Q: The target is an archaeal CBS domain-containing protein, with this sequence: MKVKDLMTRNVVSIKPDESLGDVVVKFMENKISGAPVLDDEKVVGIISKADILNMNYLKKVSERVVSDVMSRHVVTVDPESSIERAARLMVNRNINRLPVVEEKKLIGIVARGDLVKALAGEKNTY

The starting minibinder is: MTEEQRMVTEELVKAIAEDVGLLELMKSVDDRIKVLLAAKLAKIAVKDYKKTMKKYGVDSPELQKLLAQLKERIKELEQ

Modelled complex:
Amino acid sequence: MKVKDLMTRNVVSIKPDESLGDVVVKFMENKISGAPVLDDEKVVGIISKADILNMNYLKKVSERVVSDVMSRHVVTVDPESSIERAARLMVNRNINRLPVVEEKKLIGIVARGDLVKALAGEKNTY
Amino acid sequence: MTEEQRMVTEELVKAIAEDVGLLELMKSVDDRIKVLLAAKLAKIAVKDYKKTMKKYGVDSPELQKLLAQLKERIKELEQ
């Protein structure tokens, strides 16, 4: 099974200059816990509920935007990669989400929970 | 309790606790319309969490405490 066979294609994305309050609403509205950050269609970061909760929000919440909080070292995966390789990458880098990028464009996202479920199903094929 | 029930319980505990924290953060947001929208969406999330608990037959004192906290945060935002 390839990453492209499992990925979510209609990816909710965030802009670097969005307020954190807008992101909380967007996360709740779309029932997601993290999203890629795009600037001019390029993946420039990833932001999660955990990133927001780990910041010092009492001091500067109203003055902070996504780019102040997001993770800038974004690990991505090719759509033709195996789901086993994607799972190893998540474990080795201690990350829960991989934006799927083809030809420098974001085309999908895979979450750790989805990979775990798919790998459990594939063990039953033999 | 089955292994599936244990996993669902752990996932629910994490998700509800995160939502409690995010609603606490929303108290610092200046946009009143946005704050009320977050509260409305959180009410929907409470319903969805309860539906998941019923579906998998899971309940615990920790889940009930977290749901109560989430409901309390919703009320605080609506004030």
């Amino acid at each position: 099974m390839k990453v492209k066979d499992l990925m979510t294609r209609n990816v909710v994305s965030i802009k670097p200059d969005e307020s954190l309050g807008d992101v909380v609403v967007k996360f709740m509205e779309n029932k997601i816990s993290g999203a890629p950050v795009l600037d001019d269609e390029k993946v420039v970061g990833i932001i999660s509920k955990a990133d927001i909760l780990n910041m010092n929000y009492l001091k500067k919440v109203s003055e902070r935007v996504v780019s102040d909080v997001m993770s800038r070292h974004v690990v991505t995966v090719d759509p033709e990669s195996s789901i086993e390789r994607a799972a190893r990458l998540m474990v080795n880098r201690n990350i829960n989400r991989l934006p799927v990028v083809e030809e420098k464009k974001l085309i999908g996202i895979v979450a750790r929970g989805d990979l775990v479920k798919a790998l459990a199903g594939e063990k039953n094929t033999y | 309790m089955t292994e599936e029930q244990r996993m669902v319980t752990e996932e629910l505990v994490k998700a509800i606790a995160e939502d409690v924290g995010l609603l606490e953060l929303m108290k610092s947001v200046d946009d009143r319309i946005k704050v009320l929208l977050a509260a409305k969406l959180a009410k929907i999330a409470v319903k969805d969490y309860k539906k998941t608990m019923k579906k998998y037959g899971v309940d615990s004192p920790e889940l009930q405490k977290l749901l109560a906290q989430l409901k309390e945060r919703i009320k605080e935002l609506e004030q």

A: All structures and binding effects here are computed estimates that only experiments could confirm.

Q: Does the G21S+M26L mutant enhance binding to the target?

A: No, it is predicted to reduce binding. Binder S21 gains contact with target L53, but binder M26, which reaches target G21 and V24, keeps only V24 as leucine. Methionine's longer reach may matter, though either substitution could be responsible.

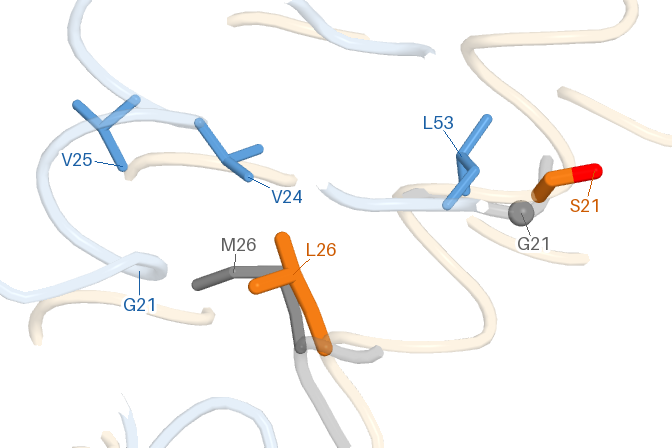
M26L+G21S near target G21, V24, V25 and L53, with old side chains gray, new ones orange and target residues blue. Dashes in these pictures mark polar contacts in a single prediction; the text follows the consensus of the predictions, so the two can differ.

Q: Following D19Y+D30Y+K34R, how does the binder compare with the starting design?

A: It is predicted to bind better and becomes the reference. Binder Y19 stays against target M28 but gives up the salt bridge to K49. In the binder's loop, Y30 rests on target S62, which aspartate only grazes. Binder R34 keeps the salt bridge to target D22 while losing G21 and a hydrogen bond to S19. Binder A38 gains target M28, and binder L22 loses I52. The added packing may outweigh the losses.

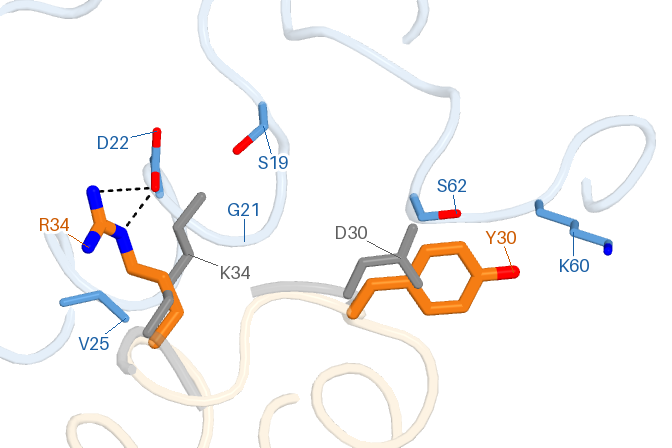
K34R+D30Y with target S19, G21, D22, V25, K60 and S62.

Q: If E18L+Y19E+L23F were the only difference from the reference, would binding remain the same?

A: No, it is predicted to fall sharply, and the complex cannot be modelled reliably. In the reference, binder E18 lies against target K49 and L53, while binder Y19 and L23 cover M28. Removing a charge beside the lysine or crowding the methionine could each hurt.

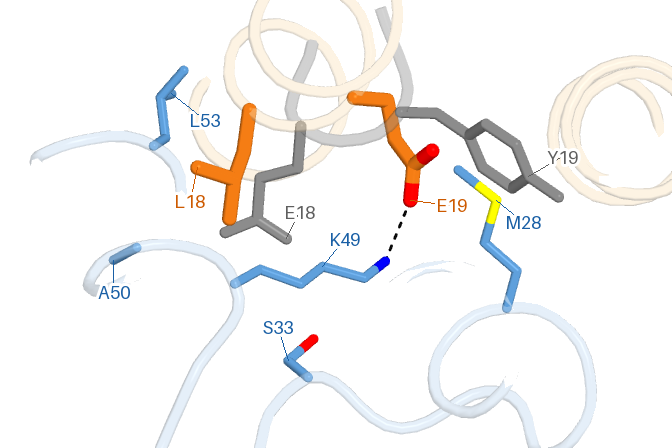
E18L+Y19E with target M28, S33, K49, A50 and L53.

Q: Does L25F+S28K enhance binding?

A: No, predicted binding is much weaker. Binder L25 sits against target I52, L53 and V61; phenylalanine reaches L20 and V24 but leaves L53. Binder K28, like the serine it replaces, hardly meets the target. The ring may fit this hydrophobic patch poorly, but the contacts do not clearly explain so large a drop.

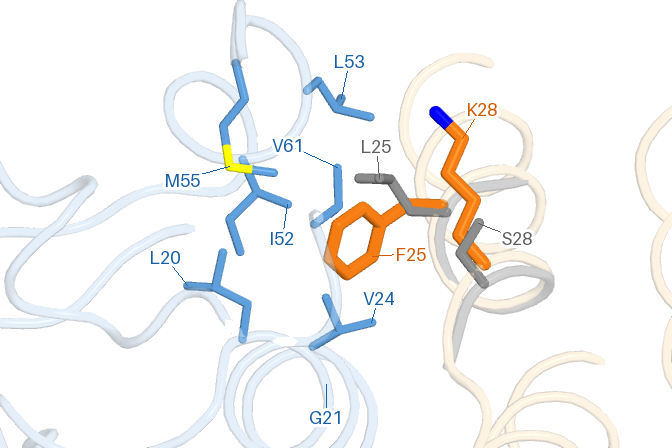
L25F+S28K with target L20, G21, V24, I52, L53, M55 and V61.

Q: How does the binder compare following E18L+Y19K?

A: It is predicted to bind far worse, with no dependable placement. Lysine at binder position 19 would put a positive charge near target K49. E18L has now accompanied a large loss alongside both an acidic and a basic neighbor, which casts suspicion on the leucine without isolating it.

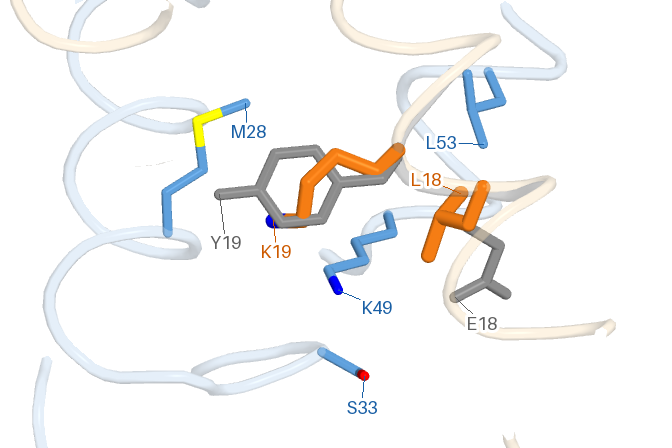
E18L+Y19K laid onto the earlier design's pose, with target M28, S33, K49 and L53.

Q: Would binding stay the same with Y30R+L41I?

A: No, it is expected to decrease. Binder R30 only brushes target S62, while binder I41 keeps leucine's contacts with M28 and E29. Elsewhere, binder D48 loses its salt bridge to target K31, and binder D31 approaches the likewise negative target D22. Both shifts are plausible electrostatic costs.

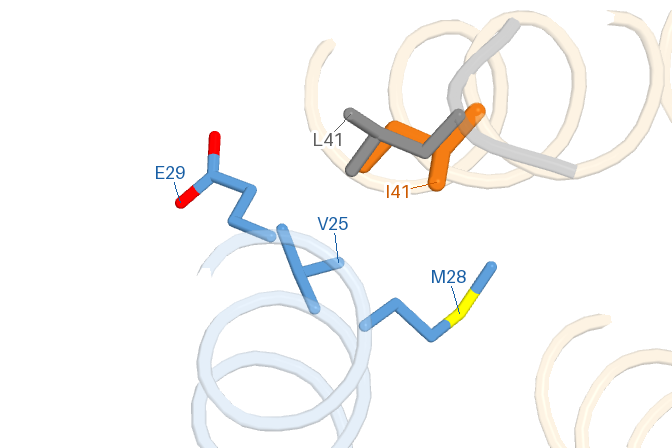
L41I with target V25, M28 and E29.

Q: Does L22K+Y30F improve binding?

A: No, the prediction is a steep loss, without a credible bound structure. Binder L22 nestles among target V24, L53 and K49, so lysine would bury a charge near another positive charge. That seems costlier than removing the hydroxyl from binder Y30.

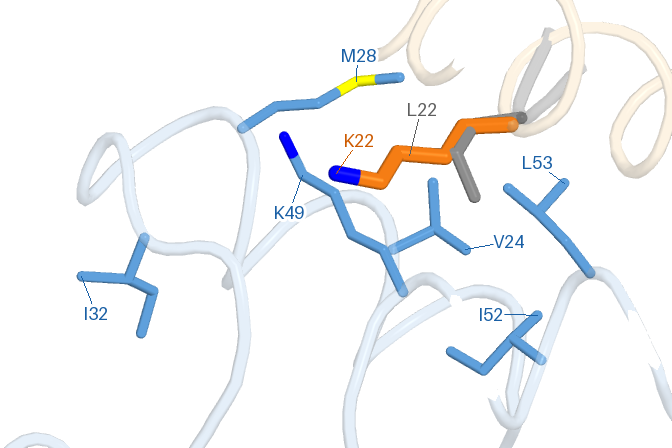
L22K laid onto the earlier design's pose, with target V24, M28, I32, K49, I52 and L53.

Q: Following E18G+L25I, how does it compare with the reference?

A: It is predicted to bind worse. Binder I25 preserves the contacts with target I52, L53 and V61, but binder G18 loses K49 and scarcely reaches L53. Glycine removes packing and tends to destabilize helices, making it the likelier cause.

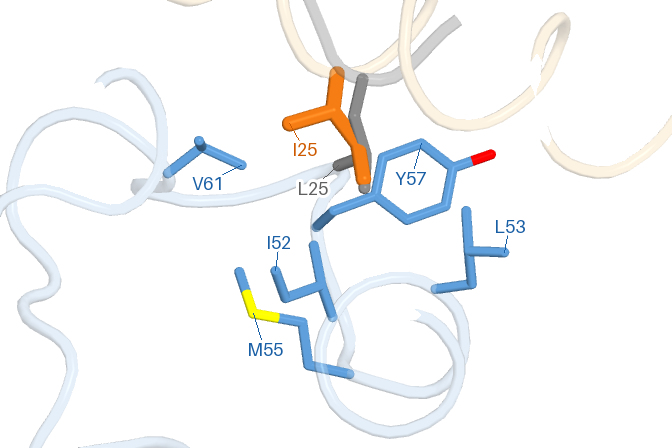
L25I with target I52, L53, M55, Y57 and V61.

Q: If only E18Q+R34K changed, would binding remain the same?

A: No, it is predicted to increase, and this mutant becomes the reference. Binder Q18 lies on target K49 and L53 as glutamate does, suggesting that a negative charge is unnecessary there. The restored binder K34 keeps the salt bridge to target D22 and regains G21. These small changes do not reveal which substitution helps.

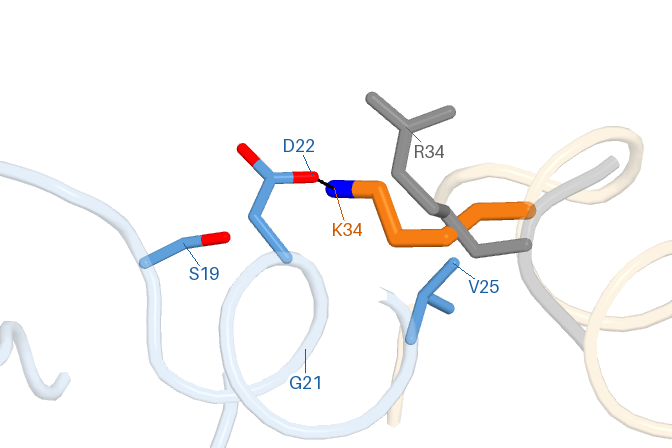
R34K with target S19, G21, D22 and V25.

Q: Does Y19D+L41F enhance binding?

A: Yes, it is predicted to, so both substitutions are carried forward in a new reference. Binder D19 recovers the salt bridge to target K49, and the larger binder F41 adds target V25 to M28 and E29. Binder L22 gains target M28 and I52, and binder M7 reaches V116. Binder Y30 slips from target S62, and binder K34 from G21 and V25. Charge pairing and fuller hydrophobic packing may both contribute.

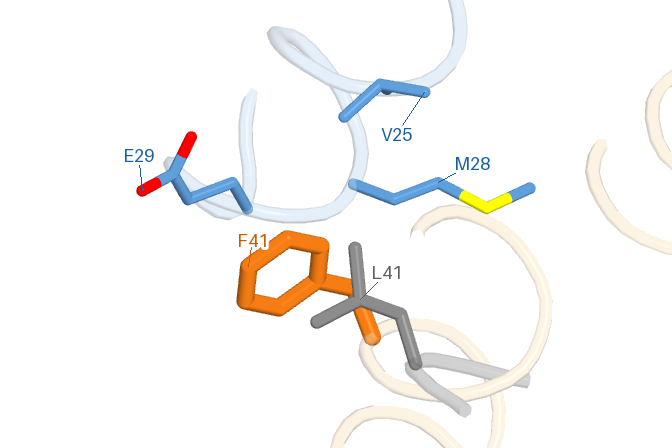
L41F with target V25, M28 and E29.

Q: How does it compare following L23D+Y30F?

A: It is predicted to bind far worse, and its placement is uncertain. Aspartate puts a charge where binder L23 covers the nonpolar target M28. Binder Y30 now hardly reaches target S62, so L23D is the stronger suspect, although Y30F also appears in an earlier large loss.

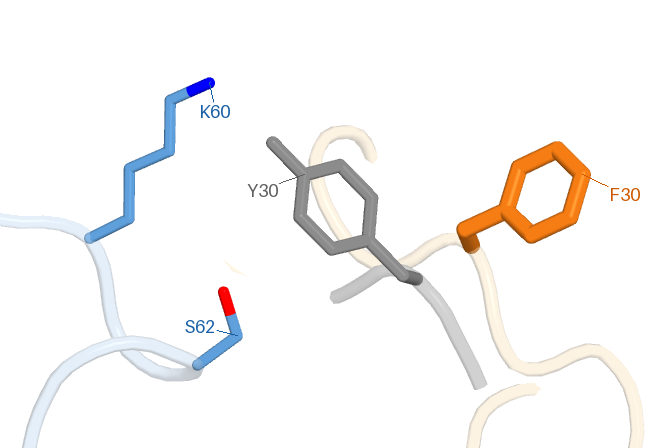
Y30F laid onto the earlier design's pose, with target K60 and S62.

Q: Would binding remain the same with M7L+Y30P?

A: Yes, roughly, according to the prediction, and the reference stays. Binder M7 touches target V116 and A120, whereas leucine makes no lasting contact. Binder P30 skims target S62 as tyrosine does. Both positions appear peripheral in this design.

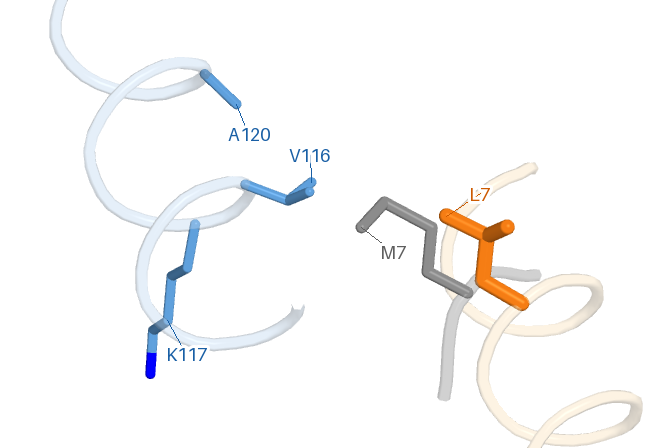
M7L with target V116, K117 and A120.

Q: Does E11D+A15S+I33K enhance binding?

A: No, predicted binding is essentially unaltered, so none is kept. Binder position 11 loses a faint contact with target G113, and positions 15 and 33 have no stable contact before or after. Binder K34 regains target G21 with no evident benefit.

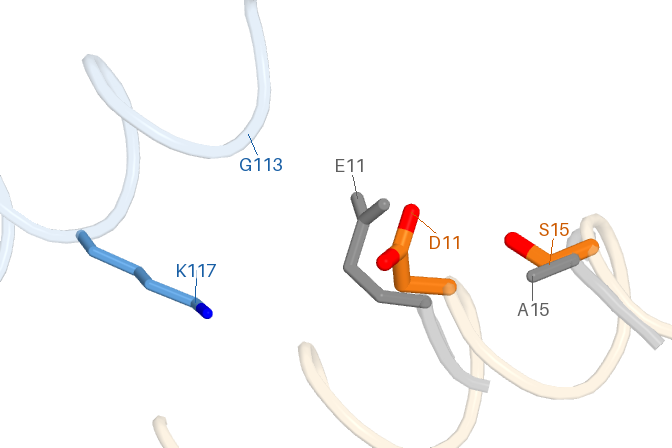
E11D+A15S with target G113 and K117.

Q: Following Y30P+I33K, how does the binder compare?

A: It is predicted to bind comparably and does not replace the reference. Binder P30 again just grazes target S62, binder K33 stays clear of the target, and binder K34 picks up target G21. The tyrosine ring seems dispensable here.

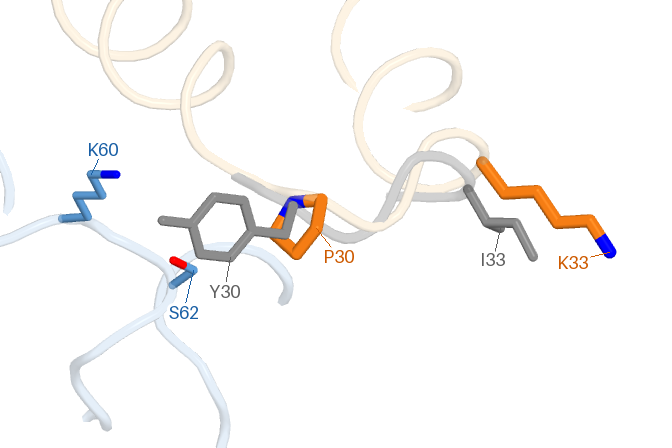
Y30P+I33K with target K60 and S62.

Q: If L22V+Y49E were the only difference, would binding hold?

A: No, it is predicted to drop steeply, leaving no trustworthy complex. Binder L22 spans target V24, M28, K49, I52 and L53, and the shorter valine probably leaves a gap. Binder Y49 has little contact with target K49, though replacing it could disturb the binder's own fold.

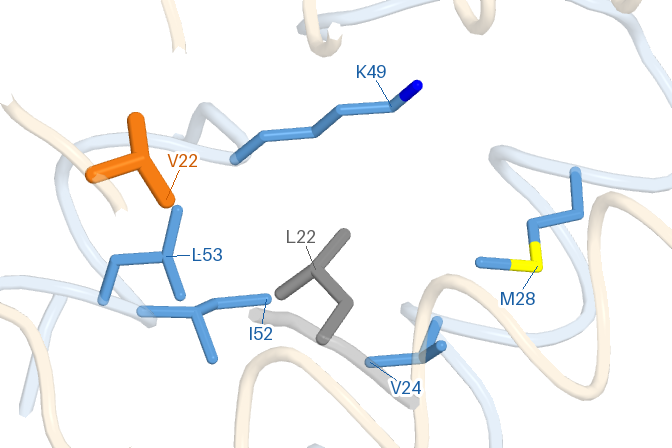
L22V laid onto the earlier design's pose, with target V24, M28, K49, I52 and L53.

Q: Does Q18W+L22R+L25Y strengthen binding?

A: No, it is predicted to weaken it greatly, with no reliable binding arrangement. All three binder residues touch target L53 in the reference, and all become bulkier. Crowding is plausible, as is a penalty for burying arginine near target K49.

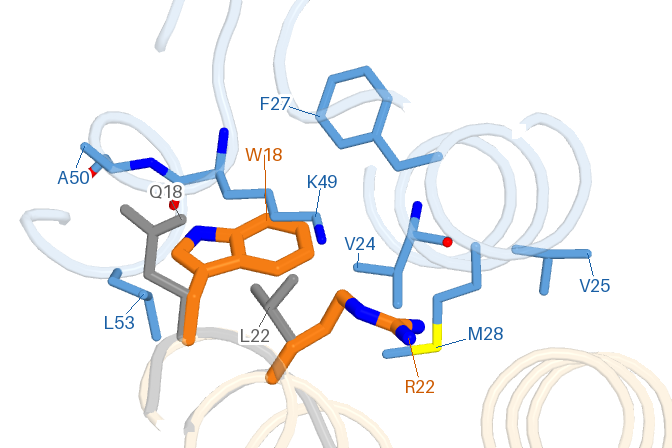
L22R+Q18W laid onto the earlier design's pose, with target V24, V25, F27, M28, K49, A50 and L53.

Q: How does it compare following E11K+F41I?

A: It is predicted to bind much worse. Binder K11 brings a positive charge near target K117, and binder I41 loses the ring's contact with target V25. Binder D19 and L22 also come off target M28, and binder M7 off V116. Repulsion and thinner packing could share the blame.

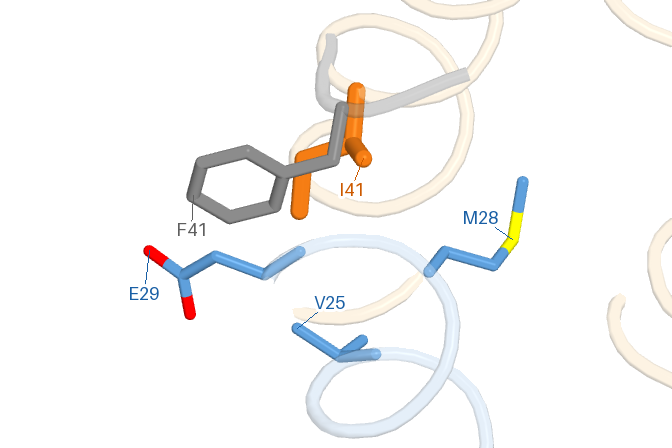
F41I with target V25, M28 and E29.

Q: Would binding be unchanged with Q18G+L23M?

A: No, a large decrease is predicted, with no convincing bound structure. Glycine removes the binder side chain lying on target K49 and L53, and methionine may cover target M28 less snugly than binder L23. This loss exceeds the earlier one with glycine at position 18, so L23M or the changed background may add to it.

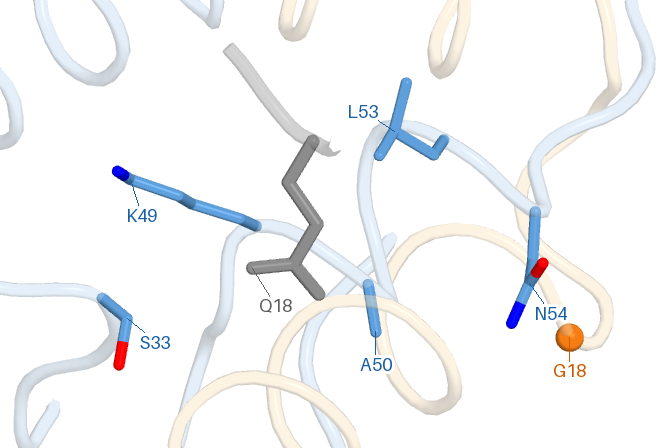
Q18G laid onto the earlier design's pose, with target S33, K49, A50, L53 and N54.

Q: Which design is best overall?

A: The reference reached with Y19D+L41F, which differs from the start by E18Q+D30Y+L41F. It is predicted to bind far better than the start, with a confidently modelled interface. Its sequence is: MTEEQRMVTEELVKAIAQDVGLLELMKSVYDRIKVLLAAKFAKIAVKDYKKTMKKYGVDSPELQKLLAQLKERIKELEQ

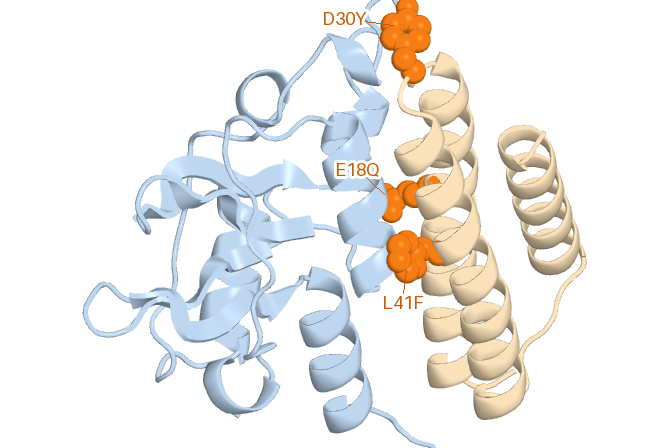
The whole final complex, with the target pale blue, the binder pale orange and side chains that differ from the start as orange spheres.

Q: What does this target want from a binder?

A: The predictions favor close hydrophobic packing on target V24, V25, M28, I52, L53 and V61. The binder supplies it with leucines at 22, 23, 25 and 37, methionine at 26, valine at 29 and phenylalanine at 41. Position 18 appears to suit a long polar side chain such as glutamine. Around this core, the favored design pairs binder D19 with target K49, binder K34 with target D22 and S19, and binder D48 with target K31. Binder positions 7, 15 and 33 look tolerant, and 30 accepts proline.

Since the substitutions come in groups, individual effects remain inferences. The predictions argue against charges at binder 22 or 23, shortening 22, aromatic rings at 25, glycine or bulky hydrophobic residues at 18, isoleucine at 41, and positive charges facing target K49 or K117.